Stage III sporulation protein AB and an antibody Fv: replacements at the interface

The binder, an antibody Fv, covers a mostly helical surface of the target, stage III sporulation protein AB from Jeotgalibacillus. One side of this surface is rich in positive charge: Arg28, Arg36, Lys39 and Arg43 lie along one helical stretch, with Leu32, Glu33 and Val35 among them, and Arg62 sits in a nearby loop beside Glu63. The other side is a helical stretch running from Gln134 through Tyr137, Asp138 and Asn139 to Cys141 and Asp142, which offers polar groups, an aromatic ring and negative charge. The protein belongs to the machinery of bacterial endospore formation, and the sequence used here may be only one domain of it.

Target sequence: MFSFGAACIILSFTLEGMRRASLLIRRRQLLLECVRLCKWMEREAVDRRATISEMVTLQKERESLLSDFLTQIENEIAEKSFDQVWKETVSTHSTFSCLSKEDTKWVEKISHAFNHIQLESLEKELKFITSGLQSAYDNACDNEGKFVKIYRTLGFITGLIAVLLLI

All structures and all effects on binding described here were computed by prediction models; none was measured in a laboratory.

Starting Fv, heavy and light chains: VH: QVQLQQSGAELVKPGASVKLSCKASGYTFTSYYMNWVRQRPEQGLEWIGWINPNNGRTQYNEKFKGKATLTTDTSSSTAYMQLSRLTSEDSAVYFCARAYLVDPFDYWGQGTLVTVSA VL: DIVMTQSPATLSVTPGDRVSLSCRASQSVYDYLHWYQQKSHESPRLLIKYATTLVSGIPSRFSGSGSGSDFTLSINSVEPEDVGVYYCQNAYDSPYTFGAGTKLELK

Modelled complex:
């Protein structure tokens, strides 16, 4: 009974630490996908003159962390403007729950770039957004390097301390 | 034309450190990450890490943390890797390779042979 | 770490043969897999990016297929110049691990 209760406490804190570490890793992975997406969209829209619908369809088929999100965008784009659908979906979709508010603002800006009619303005805005996402990605790599091990270790240690305090 | 010119072969004693260089030309040095890869005799390729020359940030393979230190000099378009506390296990050819973020390594240096021998 | 397992380790072929090289990831890497060729005494060369995309300047006899955790590099009709070692690389998550390689050699 006592040993079982102690094991449960330690396990619970360890799992919370692992959950926090997982959020750091997922943030890095998702920001990387966003950088990749933004770079790809620049090439398709500027160089190949692809439409928004064509780009969303092509990227959706390329199974990624963004597939479910892009499927929702594709389903809604016929009824609302791309800018409206994108911003609403980024703010609510569970895919982006691991991002900070600042990260999310960068992802939201992607749709705003397509409000520019001129290809030169579109290209410039997408390069700017890519640079912002790249900075966020570099930060996520740094945070993962510093804190993943710490969160995993602290979960276990905090659990041990909690057991000791109940004696 | 994109070129990555690496420094020459090194023969060093165990416990020593060595600093390898990779001079880039033919492209904007700060727009691409520089990756480093190790190839030991009769073994495959091992990713060591990358450095972003624009801001100096790095990501390392955990296996090489404390062993490898990546730096750049943007004025000379040169990336550096310092290998410390060398052992015979570190005898290998070391490549630099550029990439746009995690895009594939599209251009590679010629490799630098490091031999660690008593 | 994502482990990349390549098979076979060595493949002996006759010019003109169609060959397939297998690469298996220990977990899904989606399509974030690249193929490199390394000829004797040379640096690796990028052949296929994102599992299926042939790099500009690479002969059309090379192709890539697969997604998730199982990938294949195919050479439609092997040429003598294709001798070398072929590596797949996980590019989904750090560390960006390589397979052990498949050595392609002529009989």
């Amino acid at each position: 009974m006592f040993s079982f209760g102690a094991a449960c406490i330690i396990l619970s804190f360890t799992l919370e630490g692992m959950r926090r570490a997982s959020l750091l890793i997922r943030r890095r992975q998702l920001l990387l996908e966003c950088v990749r997406l933004c770079k790809w969209m620049e090439r398709e829209a500027v160089d190949r003159r692809a439409t928004i619908s064509e780009m969303v369809t092509l990227q959706k088929e390329r199974e990624s962390l963004l597939s479910d999100f892009l499927t929702q965008i594709e389903n809604e784009i016929a009824e609302k403007s791309f800018d409206q659908v994108w911003k609403e979906t980024v703010s609510t979709h569970s895919t982006f729950s691991c991002l900070s508010k600042e990260d999310t603002k960068w992802v939201e800006k992607i749709s705003h770039a397509f409000n520019h009619i001129q290809l030169e303005s579109l290209e410039k805005e997408l390069k700017f957004i890519t640079s912002g996402l790249q900075s966020a990605y570099d930060n996520a790599c740094d945070n993962e390097g510093k804190f993943v091990k710490i969160y995993r270790t602290l979960g276990f240690i905090t659990g041990l301390i909690a057991v000791l305090l109940l004696i | 034309q994109v070129q990555l010119q690496q420094s020459g072969a090194e023969l060093v004693k165990p416990g020593a450190s060595v600093k390898l260089s990779c001079k880039a030309s033919g492209y904007t040095f700060t727009s691409y990450y520089m990756n480093w890869v190790r190839q030991r005799p009769e073994q495959g390729l091992e990713w060591i890490g990358w450095i972003n020359p624009n801001n100096g940030r790095t990501q390392y393979n955990e296996k090489f943390k404390g062993k490898a230190t990546l730096t750049t000099d943007t004025s000379s378009s040169t990336a550096y890797m310092q290998l410390s506390r060398l052992t015979s296990e570190d005898s290998a050819v070391y490549f630099c390779a550029r990439a746009y973020l995690v895009d594939p390594f599209d251009y590679w240096g010629q490799g630098t042979l490091v031999t660690v021998s008593a | 770490d994502i482990v990349m397992t390549q098979s076979p380790a060595t493949l002996s072929v006759t010019p003109g043969d169609r060959v397939s090289l297998s690469c298996r990831a220990s977990q899904s890497v989606y399509d974030y897999l690249h193929w490199y060729q390394q000829k004797s005494h040379e640096s690796p060369r990028l052949l296929i990016k994102y599992a299926t995309t042939l790099v500009s300047g690479i002969p059309s006899r090379f192709s890539g297929s697969g997604s998730g955790s199982d990938f294949t590099l195919s050479i439609n009709s092997v040429e003598p110049e294709d001798v070398g070692v072929y590596y797949c690389q996980n590019a989904y998550d750090s560390p960006y691990t390589f397979g052990a390689g498949t050595k392609l050699e002529l009989k």

Binder residues carry the prefix H: or L:, and residues without a prefix belong to the target. Numbering runs sequentially along each chain, so it differs from the usual antibody schemes. In the starting design the heavy chain mainly faced the 134–142 stretch. H:Tyr33, H:Asn52 and H:Asn55 all hydrogen-bonded to Asp138, while H:Asp103 reached across to form a salt bridge with Lys39. The light chain lay over the arginines, with L:Asp31 paired to Arg62 and L:Asp93 to Arg28.

The first mutant changed two light-chain positions, one in CDR-L1 and one in CDR-L3. Carrying L:Y32E and L:D93T, it was predicted to bind worse than the parent, which stayed as it was. L:Tyr32 had hydrogen-bonded to Glu33 and packed against Glu33 and Arg36; L:Asp93 had paired with Arg28 and also met Gln29. The model could not place the mutant reliably, so its new contacts are unknown. Threonine has no charge to offer Arg28, which may have contributed, but the two replacements were not separated.

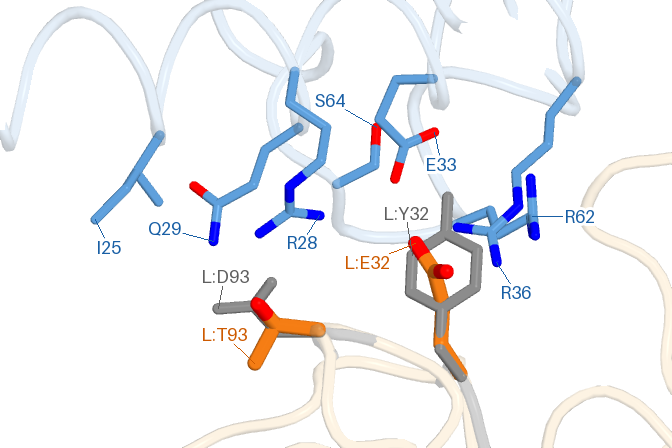
L:Y32E and L:D93T laid onto the pose of the earlier design, with the old side chains in gray, the new ones in orange and target residues, including Arg28, Glu33 and Arg36, in blue. Here and below, any dashes link polar atoms that lie close in one sampled model; the description keeps to bonds found in a majority of the models.

The next mutant combined H:R57K in CDR-H2, H:Y100N in CDR-H3 and L:Y32D in CDR-L1. Together these replacements were predicted to be strongly unfavorable for binding, and none was kept. In the parent, H:Arg57 lay against Asp138 and Asn139, H:Tyr100 against Lys39, and L:Tyr32 against Glu33 and Arg36. No dependable pose emerged for the mutant. Aspartate cannot supply the aromatic surface of L:Tyr32, a plausible part of the loss, though the other two changes could also have mattered.

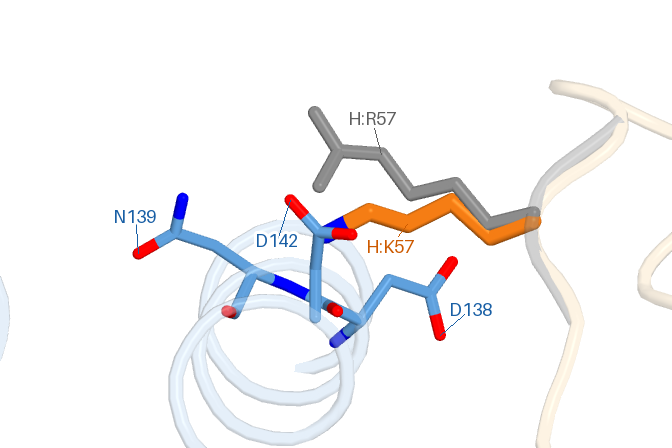
H:R57K laid onto the pose of the earlier design, with Asp138, Asn139 and Asp142 of the target.

A single replacement in CDR-L1 followed, L:Y30Q. The binding outcome for L:Y30Q, with the parent as the point of comparison, was a large predicted gain, and the mutant became the new parent. L:Tyr30 had packed on Glu63 and Ser64; L:Gln30 made only light contact with Glu33, Arg62, Glu63 and Ser64. Elsewhere, H:Tyr33 now packed on Asp138 and the backbone of L:Tyr92 hydrogen-bonded to Arg36, while H:Tyr100 lost its packing on Lys39, H:Val102 its packing on Arg36, and L:Tyr32 its hydrogen bond to Glu33. This mixed exchange does not explain the size of the gain. Glutamine is polar and less bulky than tyrosine, which may suit this charged loop better.

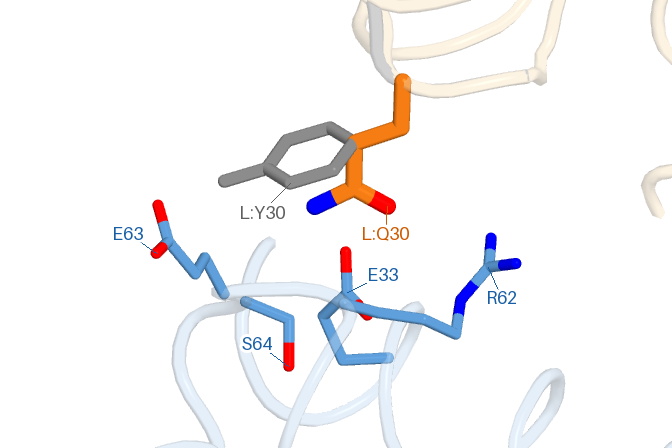
L:Y30Q, with the old binder laid onto the new pose, beside Glu33, Arg62, Glu63 and Ser64.

The following mutant carried H:Y33F in CDR-H1, L:Y32R in CDR-L1 and L:Y92D in CDR-L3. For complex formation with the target, the predicted consequence was a large loss, and the parent was retained. Before the change, H:Tyr33 packed on Gln134 and Asp138 and hydrogen-bonded to Asp138, L:Tyr32 packed on Arg36, and L:Tyr92 met Arg36 through its backbone. The mutant had no trustworthy pose. L:Arg32 would have brought a positive charge close to that of Arg36, a likely source of repulsion, but its share of the loss cannot be isolated.

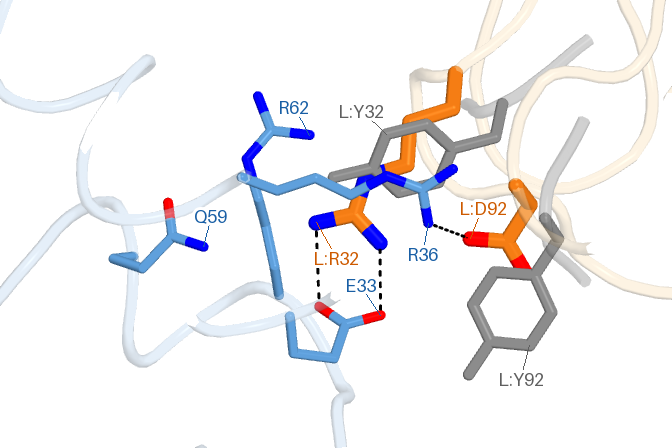
L:Y32R and L:Y92D, with Glu33, Arg36, Gln59 and Arg62 of the target.

Next came H:N52H in CDR-H2 with L:Y96V in CDR-L3. Carrying both, the binder was predicted to bind far worse than the parent, which therefore did not change. H:Asn52 had hydrogen-bonded to Asp138 and L:Tyr96 to Tyr137. Where the new side chains would sit is unclear, because the prediction was not confident. Valine's side chain cannot form hydrogen bonds, so the link to Tyr137 was probably lost; how much H:N52H added is not known.

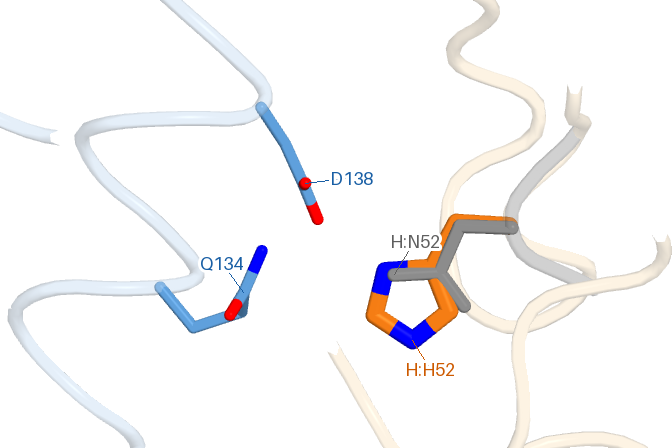
H:N52H, with Gln134 and Asp138 of the target.

Another mutant joined H:L101I and H:D103S in CDR-H3 to L:D93T in CDR-L3. This set was predicted to be strongly unfavorable for binding and was dropped. H:Leu101 had packed on Lys39 and Gln134, H:Asp103 had formed a salt bridge with Lys39, and L:Asp93 had paired with Arg28 and hydrogen-bonded to Gln29. The new arrangement could not be modelled with confidence. Serine and threonine are both uncharged, so losing two negative charges that faced Lys39 and Arg28 is a reasonable explanation, with any effect of H:L101I left open.

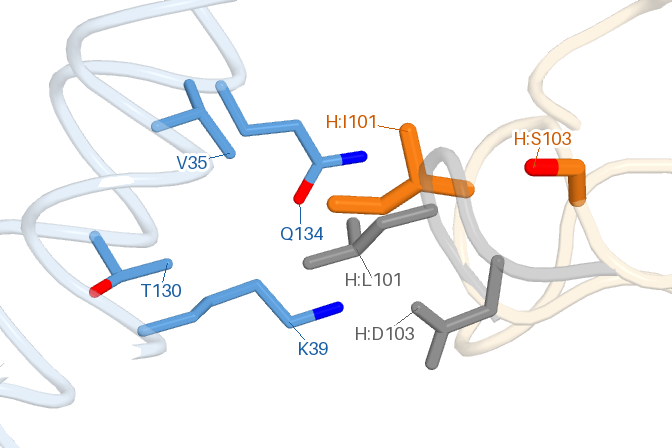
H:L101I and H:D103S laid onto the pose of the earlier design, with Val35, Lys39, Thr130 and Gln134 of the target.

The light chain then took three replacements, L:Q30S in CDR-L1 and L:S94A and L:Y96I in CDR-L3. The binding outcome for the trio, with the parent as the point of comparison, was a large predicted loss, so the parent stood. L:Gln30 and L:Ser94 had made only slight contact, the latter with Arg28, whereas L:Tyr96 had hydrogen-bonded to Tyr137. The mutant gave no reliable picture of its own contacts. Isoleucine, purely hydrocarbon in its side chain, could not replace that hydrogen bond, which may account for some of the loss.

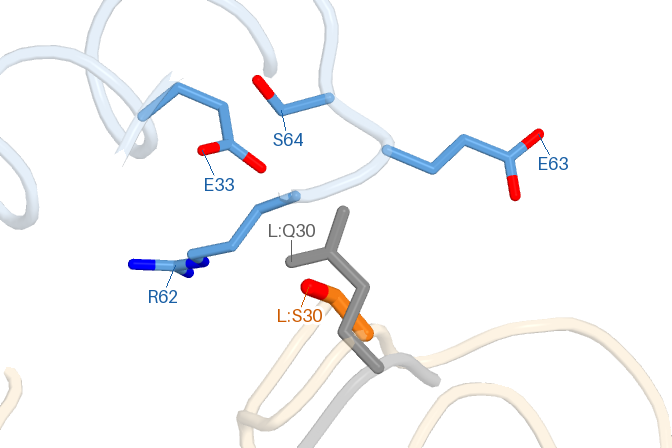
L:Q30S, with Glu33, Arg62, Glu63 and Ser64 of the target.

The next pair lay in the heavy chain: H:R57Y in CDR-H2 and, tried once before in other company, H:Y100N in CDR-H3. For complex formation, their joint consequence was a predicted gain, and both were carried forward. H:Arg57 had packed on Asp138 and Asn139 and paired with Asp142; H:Tyr57 gave up the salt bridge but packed on all three. H:Asn100 exchanged a slight contact with Lys39 for packing on Gln134. H:Gln59 gained a hydrogen bond to Tyr137, and H:Leu101 gained packing on Val35 and a backbone hydrogen bond to Gln134. Against this, H:Trp50 no longer packed on Cys141, and the contacts of H:Glu62 with Lys149 and H:Lys65 with Gly145 disappeared. The small polar side chain of H:Asn100 seems compatible with polar Gln134, but neither replacement can be credited alone.

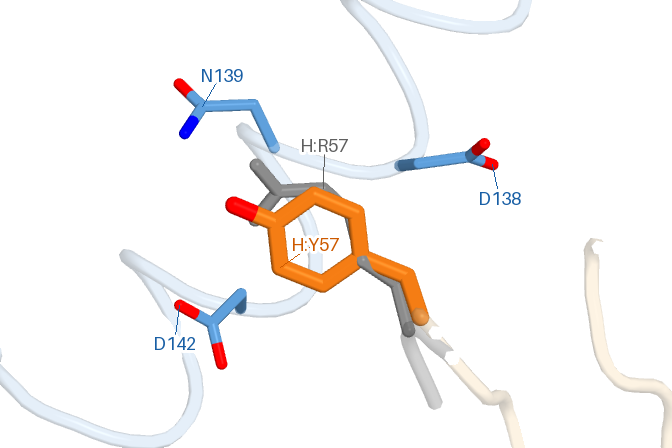
H:R57Y, with Asp138, Asn139 and Asp142 of the target.

Three more heavy-chain changes were then combined: H:Y57F and H:T58F in CDR-H2 and H:A99G in CDR-H3. Carrying them, the binder was predicted to bind better than the parent, and the mutant took its place. H:Phe57 packed on the same Asp138, Asn139 and Asp142 as H:Tyr57 had, so the ring apparently mattered more here than the hydroxyl. H:Phe58 made a faint contact with Cys141, where H:Thr58 had made none that lasted, and position 99 had no steady target contact before or after. Other gains were a hydrogen bond from H:Asn100 to Gln134, packing of H:Leu101 on Leu32, and a hydrogen bond from L:Tyr32 to Arg43. The contacts do not show which replacement was responsible.

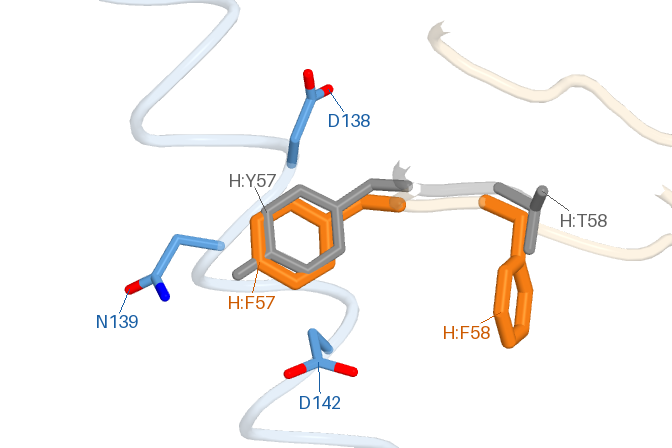
H:Y57F and H:T58F, with Asp138, Asn139 and Asp142 of the target.

H:N52Q was tested alone, in CDR-H2. It was predicted to be strongly unfavorable for binding, and H:Asn52 was kept. The asparagine had hydrogen-bonded to Asp138; the glutamine only grazed it. H:Tyr33 also lost its packing on Gln134, H:Trp50 its packing on Tyr137, and H:Gln59 its hydrogen bond to Tyr137. Glutamine has the same amide group on a longer side chain, so the likely problem is length rather than polarity.

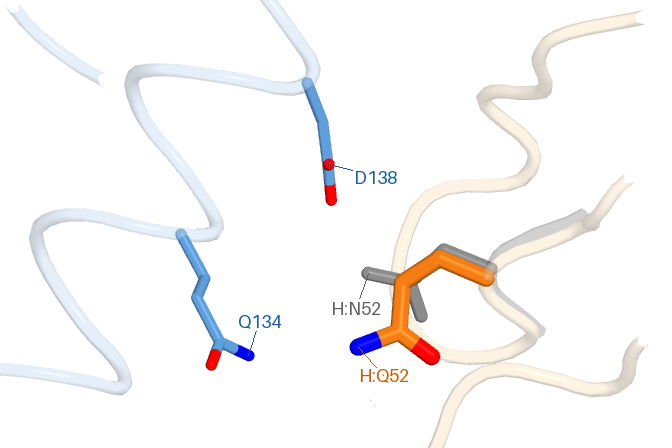
H:N52Q, with Gln134 and Asp138 of the target.

A further mutant brought together H:N55Y and H:F57I in CDR-H2 and L:Y96F in CDR-L3. With the parent as the point of comparison, the predicted binding outcome was a loss, and the parent remained. H:Asn55 had hydrogen-bonded to Asp138, but H:Tyr55 merely brushed Ser135 and Asp138. H:Ile57 packed on Asp138 alone, without the former contacts to Asn139 and Asp142. L:Tyr96 had already been only lightly in contact with Tyr137, and L:Phe96 had no steady contact. The lost hydrogen bond at position 55 is a plausible cause, though not an isolated one.

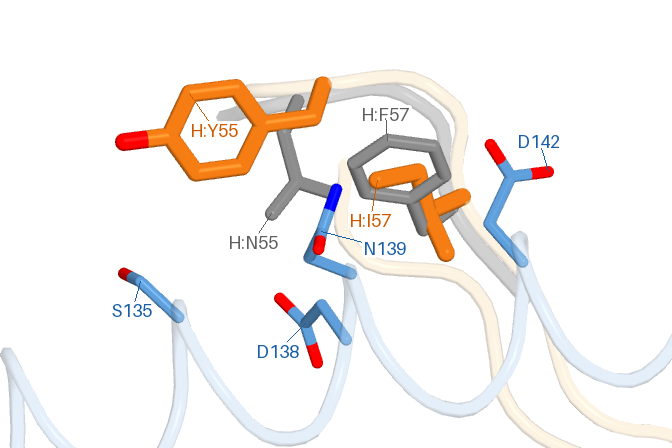
H:F57I and H:N55Y, with Ser135, Asp138, Asn139 and Asp142 of the target.

Position 57 was changed again, to valine, alongside a light-chain replacement: H:F57V with L:S94A. For complex formation, the consequence was predicted to be no real difference, and the parent was kept. H:Val57 still packed on Asp138 and Asp142 but not on Asn139, and H:Trp50 lost its packing on Asp138. In return, L:Gln30 hydrogen-bonded to Glu33 and L:Tyr32 to the backbone of Trp40. Position 94 had no steady contact either way. The gains and losses may have offset one another, which suggests that an aromatic ring at position 57 is not essential.

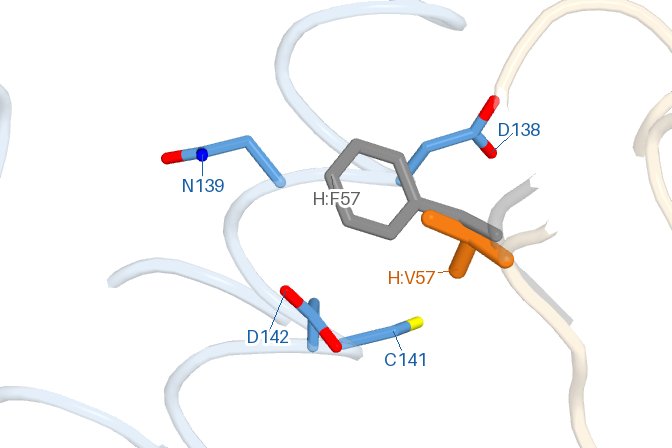
H:F57V, with Asp138, Asn139, Cys141 and Asp142 of the target.

The next mutant spanned three loops, with H:Y33Q in CDR-H1, L:Y50I in CDR-L2 and L:D93F in CDR-L3. Carrying these replacements, the binder was predicted to bind far worse than the parent, and they were discarded. H:Tyr33 had packed on Gln134 and Asp138 and hydrogen-bonded to Asp138, L:Tyr50 had packed on Arg43, and L:Asp93, no longer paired with Arg28, had packed on Leu32. The mutant's pose was too uncertain to read. Two aromatic rings were removed from contact positions, which may have weakened packing on both chains, but the three effects cannot be told apart.

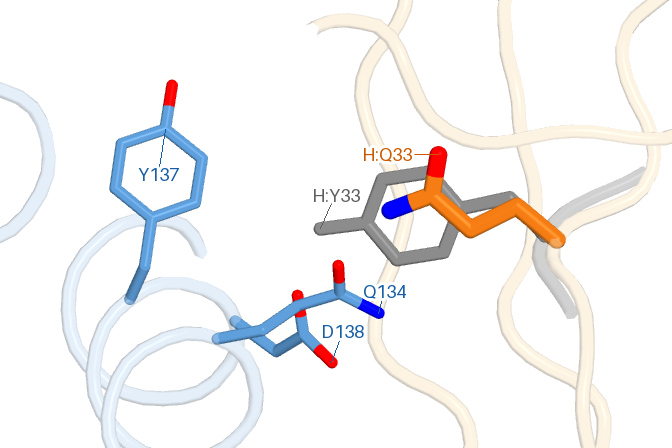
H:Y33Q laid onto the pose of the earlier design, with Gln134, Tyr137 and Asp138 of the target.

H:L101Y in CDR-H3 was paired with L:Y50N in CDR-L2. The two together were predicted to be strongly unfavorable for binding, and the parent was left unchanged. H:Leu101 had packed on Leu32, Val35, Gln134 and Tyr137, with its backbone hydrogen-bonded to Gln134, and L:Tyr50 had packed on Arg43. Again there was no pose firm enough to show new contacts. Tyrosine is bulkier than leucine and may not fit among so many neighbors, although the loss of the ring at L:50 could also have contributed.

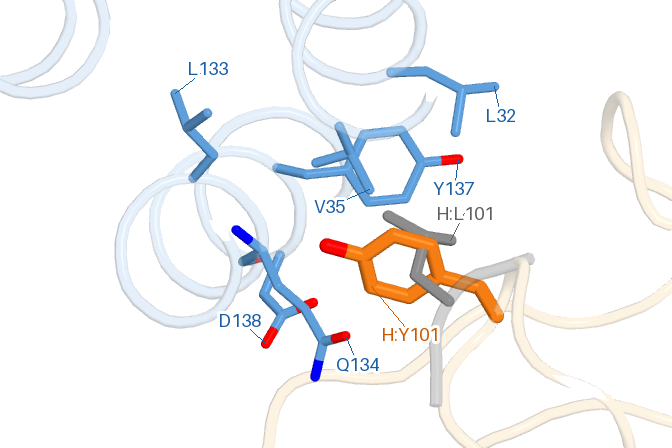
H:L101Y laid onto the pose of the earlier design, with Leu32, Val35, Leu133, Gln134, Tyr137 and Asp138 of the target.

The overall best was therefore the mutant that combined L:Y30Q, H:Y100N, H:T58F and H:A99G with phenylalanine at H:57, where the start had arginine. It was predicted to bind far better than the starting design, with a confident interface.

Final Fv, heavy and light chains: VH: QVQLQQSGAELVKPGASVKLSCKASGYTFTSYYMNWVRQRPEQGLEWIGWINPNNGFFQYNEKFKGKATLTTDTSSSTAYMQLSRLTSEDSAVYFCARGNLVDPFDYWGQGTLVTVSA VL: DIVMTQSPATLSVTPGDRVSLSCRASQSVQDYLHWYQQKSHESPRLLIKYATTLVSGIPSRFSGSGSGSDFTLSINSVEPEDVGVYYCQNAYDSPYTFGAGTKLELK

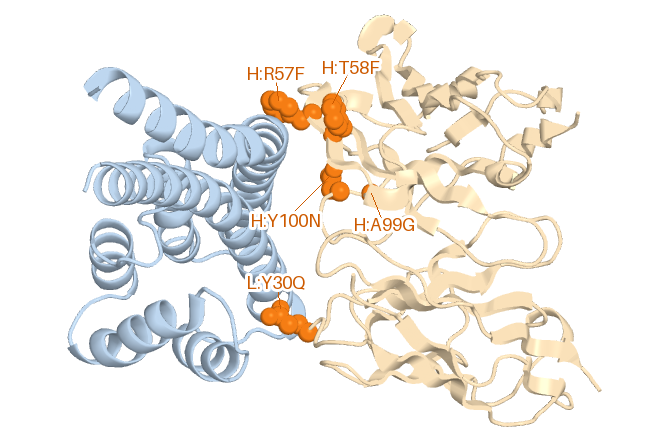
The whole final complex, with the target in pale blue, the binder in pale orange and the side chains that differ from the start as orange spheres.

The predictions favor a binder that treats the two sides of this surface differently. Toward Asp138, they favor short asparagines at H:52 and H:55 and a tyrosine at H:33. The case is clearest at H:52, where lengthening the side chain by itself was costly; changes at H:33 and H:55 were tested only in combinations. H:57 can be Phe or Val with a similar predicted result, provided it keeps packing near Asp138 and Asp142. H:Leu101 fills the space between the two sides, and both isoleucine and tyrosine there appeared only in losing combinations. Toward the basic side, the predictions favor keeping H:Asp103 opposite Lys39, and aromatic residues at L:32 and L:50 near Arg36 and Arg43. At L:32, acidic and basic replacements alike came with losses, so charge alone looks like a poor substitute for the ring. Asp at L:93 and Tyr at L:96 are also best left alone, with the same caution about combined changes. At L:30, glutamine is the best-supported choice, since that replacement was tested alone. What to avoid, on this evidence, is lengthening H:Asn52, stripping negative charge from positions facing Lys39 and Arg28, and giving up the light-chain rings beside the arginines.